# A nanobody on the surface of a NosL family protein

The nanobody in this study covered a patch of loops and helix on a NosL family protein from a Syntrophobacteraceae bacterium. Two loop segments offered exposed backbone and methionine side chains, while a neighbouring helix mixed leucines with charged residues. All structures and binding effects described here, however plausible, were computed rather than measured.

Target: MRPAETRERKEGMTRALLCTGLTIWLLLQSLTSSAQMQDDIKRQPTCLYCGMDRKNFAHSRMLVHHKDGKLVGVCSIFCAAKEYIRNLDDVPSSIRVADYNSKKLINAITSYWVMGGSKSGVMTNRAKWAFEKKKDAIDFIHAYGGEIMDFNSVMKASYEDVYDDMRVLKQLRLEHSRVLHDDSSRDSRKIARTKRLHFP

Starting nanobody: QVQLVEYGGGSVQAGGYLRLSCVASGSTIILYNMGWYRQAPGKERELVASITATRRTFYADSVKGRFTISRDNAKNTVYLQMNSLKPEDTAVYYCAAFSYSGGATSYWGQGTQVTVSS

Here is the predicted structure of the unmutated complex.
């Protein structure tokens, strides 16, 4: 056998081993990525504030990191805003959001946000979606409408949505109190009127 | 401390309808976000429908257009109207309450069985 043939077989085996090793490494990386994508949902399957399933809303879900290591899973930026309001003394160290398309958790502060459009919002009529890449946000707007905004602007809009909800809730509480009072008064008058009607 | 009891489960043929009720006691539900969840044998519990304290509603894709969630705060009750029922809707249905202002505590009923036969 010529030395060139022996060398060529050794190089073929070396290339095959390298390709096999790279393939195994890529497969391990894929498995690791898939497990990490599901980890926050498995640990916190429901939104802390509204109980919505974070698997069904994987495309809008968020994860709020507090300085003490506590993690809070929510369904959307609406409920993230409620977490901020509830925890004014504990400023989050970071906040992550799902990329709308890939559902991978990305940095919410540096993301491209789209507000509005024809896709139904989560907890709010003004939908807010995050994208890692600006092109993906522009493609979304082409298909469904909406407007690109930065994190501070969508967070301000989220606080406004929470404020509007609290105003409606205050009205519902006041109406409930009047109904309970009126029903008590009406029941008393009904009892008195019924006794009068049933006089022997 | 909210206690929840589900009513209205039962057996029905495909295409039929049922109306579930969730009656709350111990506290008013006015400051609670409410939801209906279901769990079929061998499957994980899943959200069916939710209604916020301000009456915003959300539905799982599998029930959208067929189910309607509503609340009556005066009766301290949440409803799930289920129309066009399918065998895939067979499950135990649970009512749940979550404080509007948040917190770790959620309240769950014991569930009511819904069975849809072909």
């Amino acid at each position: 056998m010529r030395p060139a043939e022996t060398r060529e077989r050794k190089e073929g085996m070396t290339r095959a081993l390298l390709c096999t090793g790279l393939t195994i490494w890529l497969l391990l990386q894929s498995l690791t990525s898939s497990a990490q994508m599901q980890d926050d949902i498995k640990r916190q399957p429901t939104c802390l504030y509204c109980g919505m399933d974070r698997k069904n809303f994987a495309h809008s879900r968020m994860l709020v990191h507090h300085k003490d290591g506590k993690l809070v899973g929510v369904c959307s930026i609406f409920c993230a805003a409620k977490e901020y309001i509830r925890n004014l003394d504990d400023v989050p160290s970071s906040i992550r959001v799902a990329d709308y398309n890939s559902k991978k958790l990305i940095n919410a502060i540096t993301s491209y946000w789209v507000m509005g459009g024809s896709k139904s919002g989560v907890m709010t009529n003004r939908a807010k979606w995050a994208f890692e890449k600006k092109k993906d946000a522009i493609d979304f707007i082409h298909a469904y409408g909406g407007e690109i905004m930065d994190f501070n602007s969508v967070m301000k809009a989220s606080y406004e949505d929470v404020y509007d909800d609290m105003r409606v809730l205050k009205q519902l509480r006041l109406e409930h109190s009047r109904v309970l009072h009126d029903d008590s008064s009406r029941d008393s008058r009904k009892i008195a009127r019924t006794k009068r009607l049933h006089f022997p | 401390q909210v206690q929840l009891v589900e009513y209205g489960g039962g057996s029905v043929q495909a295409g039929g309808y049922l109306r579930l009720s969730c009656v709350a006691s111990g506290s008013t539900i006015i400051l609670y976000n409410m939801g209906w969840y279901r769990q079929a044998p061998g499957k994980e519990r899943e959200l069916v429908a939710s209604i916020t304290a301000t009456r915003r509603t959300f539905y799982a894709d599998s029930v959208k257009g067929r189910f309607t969630i509503s609340r009556d705060n005066a009766k301290n009750t949440v409803y799930l109207q289920m129309n066009s029922l399918k065998p895939e809707d067979t499950a135990v249905y649970y009512c749940a309450a979550f404080s509007y202002s948040g917190g770790a505590t959620s309240y769950w009923g014991q569930g009511t069985q819904v069975t849809v036969s072909s």

Residues are numbered sequentially along each chain, without an antibody numbering scheme. Each round mutated the working design, the best nanobody up to that point.

## Round 1: N33W + A104M

The nanobody's Asn33, in CDR1, grazed target Tyr49 and Cys50, while Ala104 in CDR3 had no steady contact. The variant was a far poorer predicted binder and was dropped. It yielded no reliable pose, so crowding of the target loop by tryptophan remained only a guess.

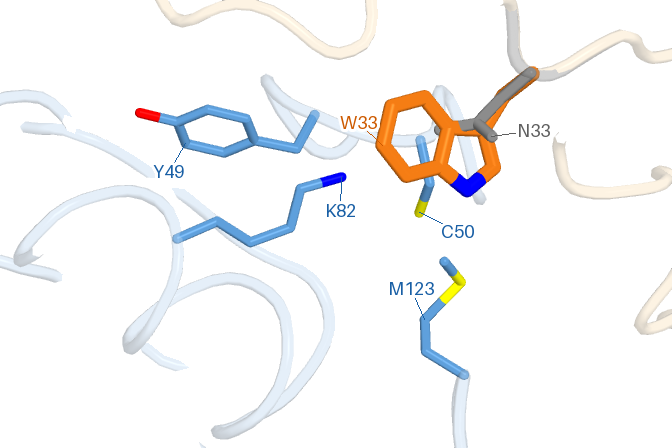
N33W laid onto the earlier pose near target Tyr49 and Cys50, with the old side chain gray, the new one orange and target residues blue. Each close-up shows one of several predicted models, with close polar atoms joined by dashes; the text counts only contacts that most of the models share.

## Round 2: F98K + Y100H

In CDR3, Phe98 rested on target Cys50 and Gly51. Tyr100 lay against target Leu169 and Lys82, hydrogen-bonding to the latter through its backbone. The pair made a better predicted binder and became the working design.

Lys98 hydrogen-bonded to the target's Gly51 backbone, His100 kept only the Leu169 contact, and nanobody Gly102 gained a backbone hydrogen bond with target Tyr49. An amine plausibly suited the loop's exposed carbonyls, though neither mutation was tested alone.

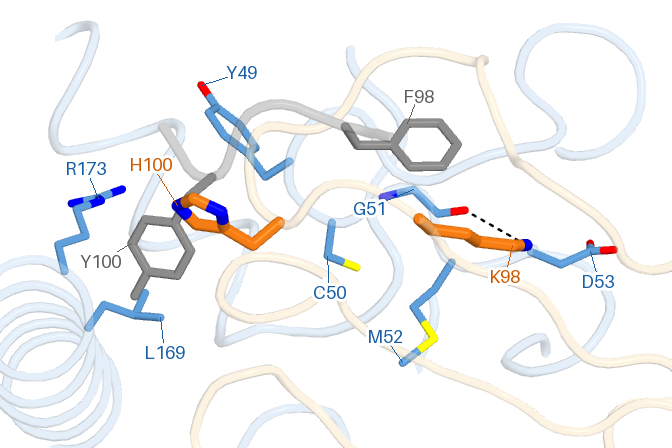
F98K + Y100H with target Tyr49 to Asp53 and Leu169.

## Round 3: F58Y + H100N

Phe58 in CDR2 touched target Phe57 and Ser120, and His100 leaned on target Leu169. Again the result was a better predicted binder, and both mutations were kept.

Tyr58 added target Val122 to its partners, Asn100 made only glancing contacts, and Lys98 now reached target Met52. Broader ring packing may have outweighed the looser fit at position 100.

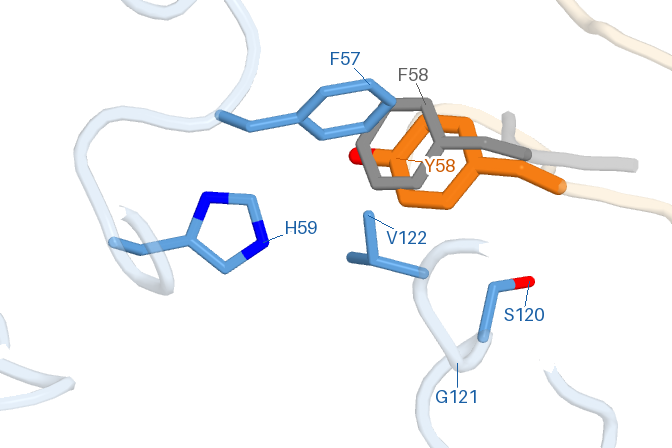
F58Y among target Phe57, Ser120 and Val122.

## Round 4: Y32R + T105V

Neither Tyr32 in CDR1 nor Thr105 in CDR3 touched the target steadily. Replacing them produced a far poorer predicted binder.

The new residues found no steady partners either, but Tyr58 lost target Ser120 and Lys98 lost target Met52. The mutations may have acted indirectly, through loop shape.

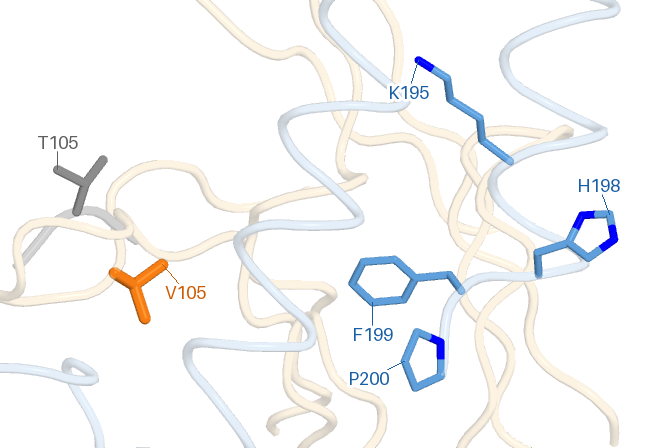
T105V near target Lys195, His198 and Phe199.

## Round 5: T57S + Y107G

Thr57 in CDR2 brushed target Gly121 and Asn125, whereas Tyr107 in CDR3 had no lasting partner. This variant was a poorer predicted binder.

Neither replacement engaged the target, and the pose shifted. Nanobody Glu44 lost its salt bridge to target Lys55, and Leu31 traded target Leu172 for Leu169. The smaller side chains perhaps gave the loops less support.

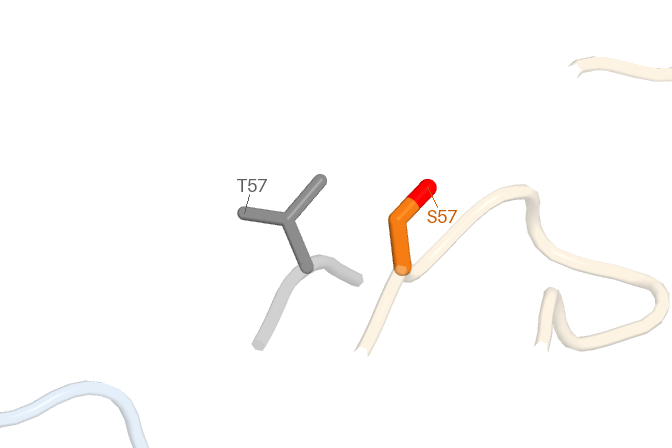
T57S, with no target residue close enough to be drawn.

## Round 6: T52W + G103S

Thr52 in CDR2 sat against target Met123, and Gly103 in CDR3 skimmed target Leu48. A poorer predicted binder resulted.

Trp52 reached both Val122 and Met123 of the target, while Ser103 still only skimmed Leu48. The contacts did not explain the decline.

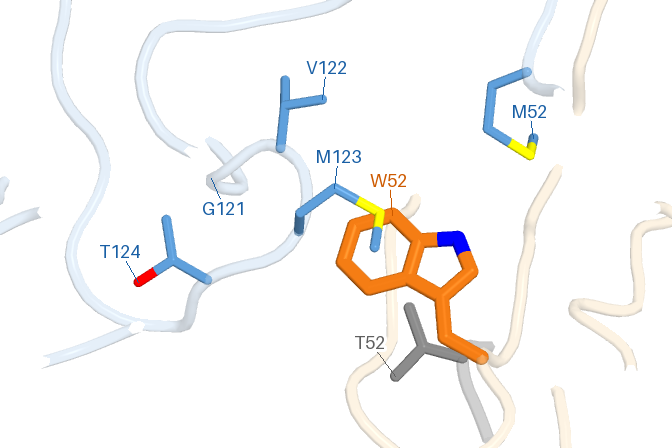
T52W beside target Val122 and Met123.

## Round 7: T28G + Y107T

Thr28 in CDR1 lightly touched target His176, and Tyr107 had no steady contact. Together the mutations gave a poorer predicted binder.

Neither new residue held the target, and Tyr58 slipped off target Val122. Both variants lacking Tyr107 had declined, hinting at a structural role, although each carried a second mutation.

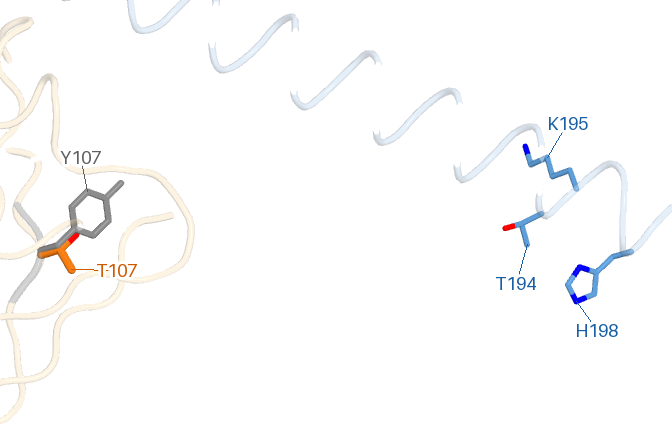
Y107T near target Thr194, Lys195 and His198.

## Round 8: T28N + L31Y

In CDR1, Thr28 grazed target His176, and Leu31 lay on the helix at target Leu172 and Arg173. The variant proved a poorer predicted binder.

Asn28 settled against His176, but Tyr31 kept only Arg173. The pose moved, costing the nanobody contacts with target Lys119 and Ser120. The larger ring may have fitted the helix less well than leucine.

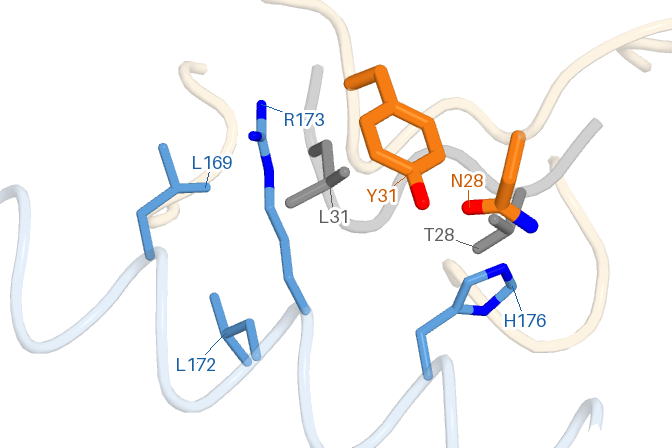
T28N + L31Y facing target Leu172, Arg173 and His176.

## Round 9: G26E + K98L

Gly26 in CDR1 had no steady partner, while Lys98 lay across target Gly51 and Met52. This pair also yielded a poorer predicted binder.

Glu26 made no steady contact, and Leu98 retained only Met52. Nanobody Ile30 lost target Leu172, though new hydrogen bonds formed elsewhere. Leucine probably suited the polar loop less well than lysine did.

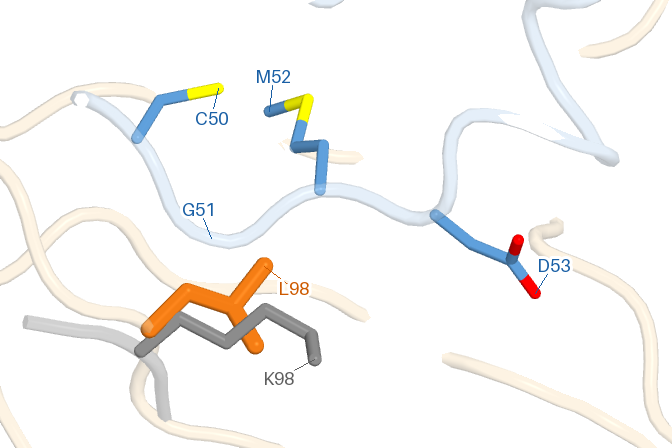
K98L beside target Gly51, Met52 and Asp53.

## Round 10: L31I + A104G

Leu31 contacted target Leu172 and Arg173, and Ala104 brushed target Thr46. Changing them made a much poorer predicted binder.

Like tyrosine before it, Ile31 lost Leu172, while Gly104 grazed target Leu48. The pose shifted and the salt bridge to target Lys55 broke. Leucine's particular shape may have mattered, or glycine may have loosened CDR3.

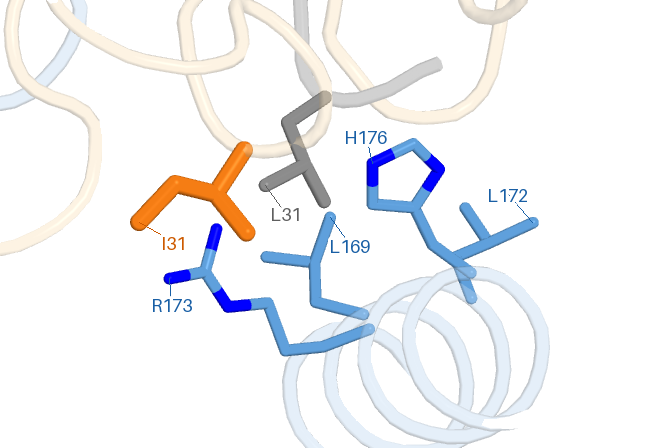
L31I against target Leu172 and Arg173.

## Round 11: R56H + S101R

Arg56 in CDR2 rested on target Met123 and Thr124 and formed a salt bridge with target Asp165. Ser101 in CDR3 had no steady contact. The variant was a better predicted binder and took over as the working design.

His56 preserved the packing and hydrogen-bonded to both Asn125 and Asp165 of the target, while Arg101 found no steady partner. A compact ring linking loop and helix may have served better than a flexible charge, although a contribution from Arg101 could not be excluded.

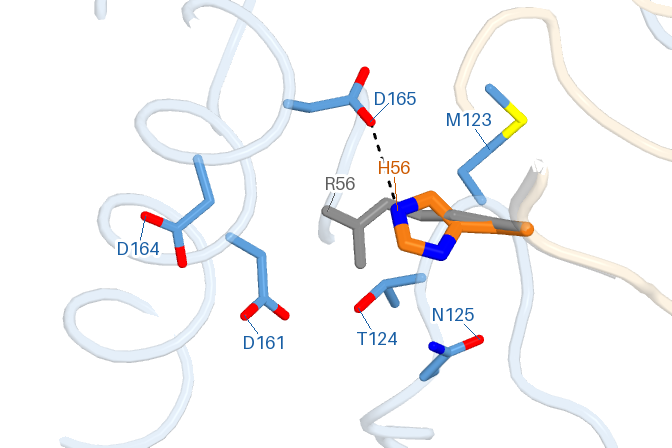
R56H among target Met123, Thr124, Asn125 and Asp165.

## Round 12: Y58R + R101H

Tyr58 lay against target Phe57, Ser120 and Val122, and Arg101 had no lasting contact. The outcome was a far poorer predicted binder.

Arg58 hydrogen-bonded to target His59 and the Ser120 backbone but gave up Val122, and His101 merely brushed target Tyr49. His56 lost its bond to target Asp165, and Leu31 lost its helix contacts. New hydrogen bonds apparently could not replace the ring's packing.

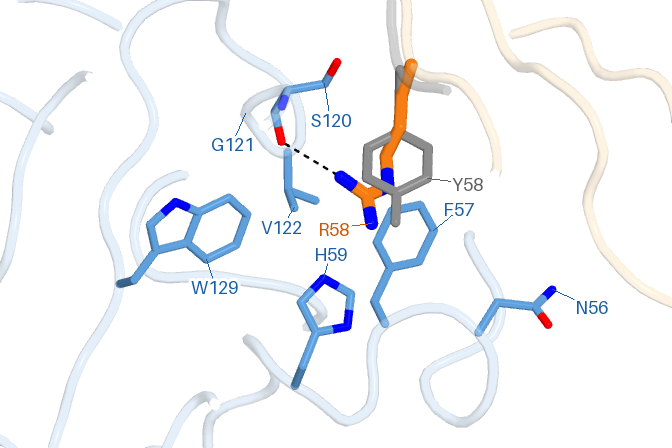
Y58R with target Phe57, His59, Ser120 and Val122.

## Round 13: K98R + S106N

Lys98 covered target Gly51 and Met52 and by now formed a salt bridge with target Asp53. Ser106 in CDR3 had no steady partner. These mutations made a much poorer predicted binder.

Arg98 kept the packing and bonded to the Gly51 backbone but lacked the salt bridge, while Asn106 grazed target Thr46 and Gly51. Nanobody Asn33 lost its hydrogen bond to target Cys50. Positive charge alone seemed insufficient, perhaps because arginine's broad tip fitted differently.

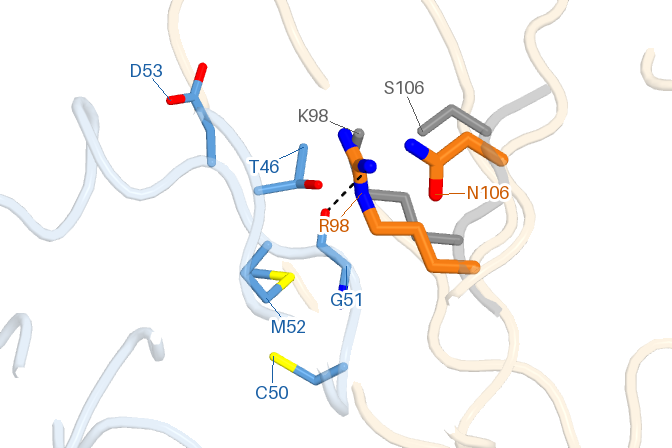
K98R + S106N near target Thr46, Gly51, Met52 and Asp53.

## Round 14: S50A + Y58P

Ser50 in CDR2 just reached target Met52, and Tyr58 spanned target Phe57, Ser120 and Val122. The pair gave a far poorer predicted binder.

Ala50 packed against Met52, but Pro58 held only Phe57. Nanobody Tyr59 lost its backbone hydrogen bond to target Ser120, and Asp61 left target Lys119. Proline probably left a gap and may have distorted the strand.

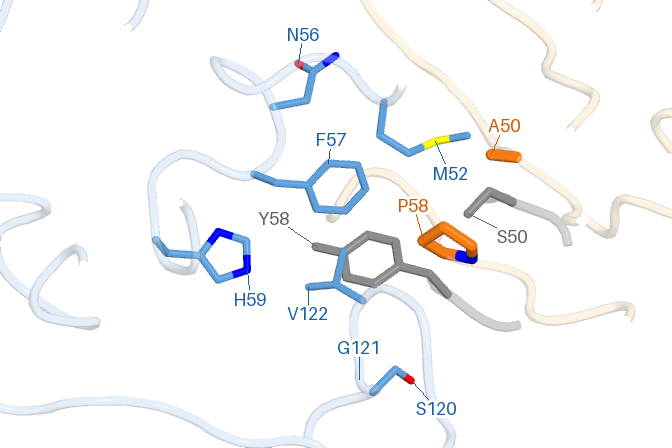
S50A + Y58P with target Met52, Phe57, Ser120 and Val122.

## Round 15: T28P + Y58V

Thr28 skimmed target His176, while Tyr58 contacted target Phe57, Ser120 and Val122. A much poorer predicted binder emerged.

Pro28 rested on His176, but Leu31 lost that residue and Leu172. Val58, like proline, reached only Phe57, and the Tyr59 bond to target Ser120 again vanished. Valine was probably too short to span both target loops.

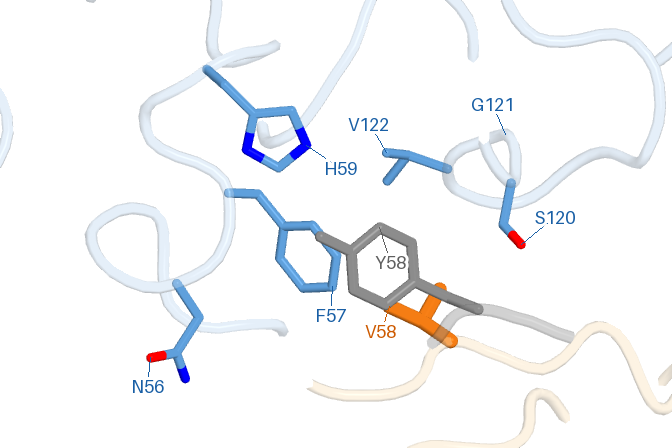
Y58V near target Phe57, Ser120 and Val122.

## Round 16: S99Y + S106Q

In CDR3, Ser99 lightly touched target Cys50 and Gly51, and Ser106 had no steady contact. This variant was a far poorer predicted binder.

Tyr99 only grazed Cys50, and Gln106 found no partner. The nanobody lost the Asn33 bond to Cys50 and its packing on target Met52 and Val122. Extra bulk may have displaced neighbouring residues.

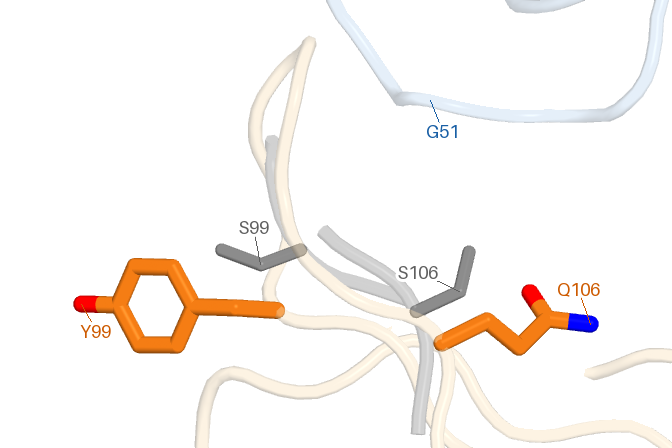
S99Y + S106Q near target Gly51.

## What this target wants from a binder

The best design came from round 11 and carried R56H + F58Y + F98K + Y100N + S101R. It was a far better predicted binder than the starting nanobody, with a confidently modelled interface.

Final nanobody: QVQLVEYGGGSVQAGGYLRLSCVASGSTIILYNMGWYRQAPGKERELVASITATRHTYYADSVKGRFTISRDNAKNTVYLQMNSLKPEDTAVYYCAAKSNRGGATSYWGQGTQVTVSS

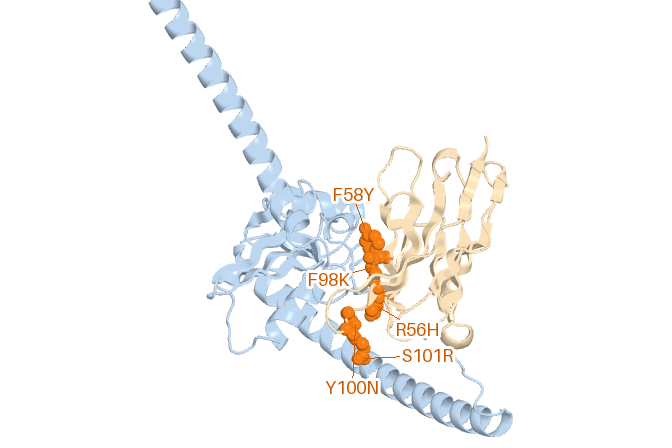
The final complex, with the target pale blue, the nanobody pale orange and side chains that differ from the start as orange spheres.

The predictions favored three anchors on the nanobody: a tyrosine ring at 58 spanning target Phe57, Ser120 and Val122; a histidine at 56 hydrogen-bonding to target Asn125 and Asp165; and a slender lysine at 98 crossing target Gly51 and Met52 to reach Asp53. Each arrived with a second mutation, so their individual contributions were inferred.

Around them, aliphatic Ile30 and Leu31 covered the target helix at Leu172 and His176. Small polar residues also served, with Asn33 bonding to the target's Cys50 backbone and Thr54 to Asp165. Framework Glu44 and Asp61 paired with target Lys55 and Lys119.

The predictions disfavored variants that removed the ring at 58, replaced Leu31 or Lys98, or added bulk at 33, 52 or 99. They also argued for caution with loop residues that had no steady target contact, since changing these often coincided with losses elsewhere in the interface.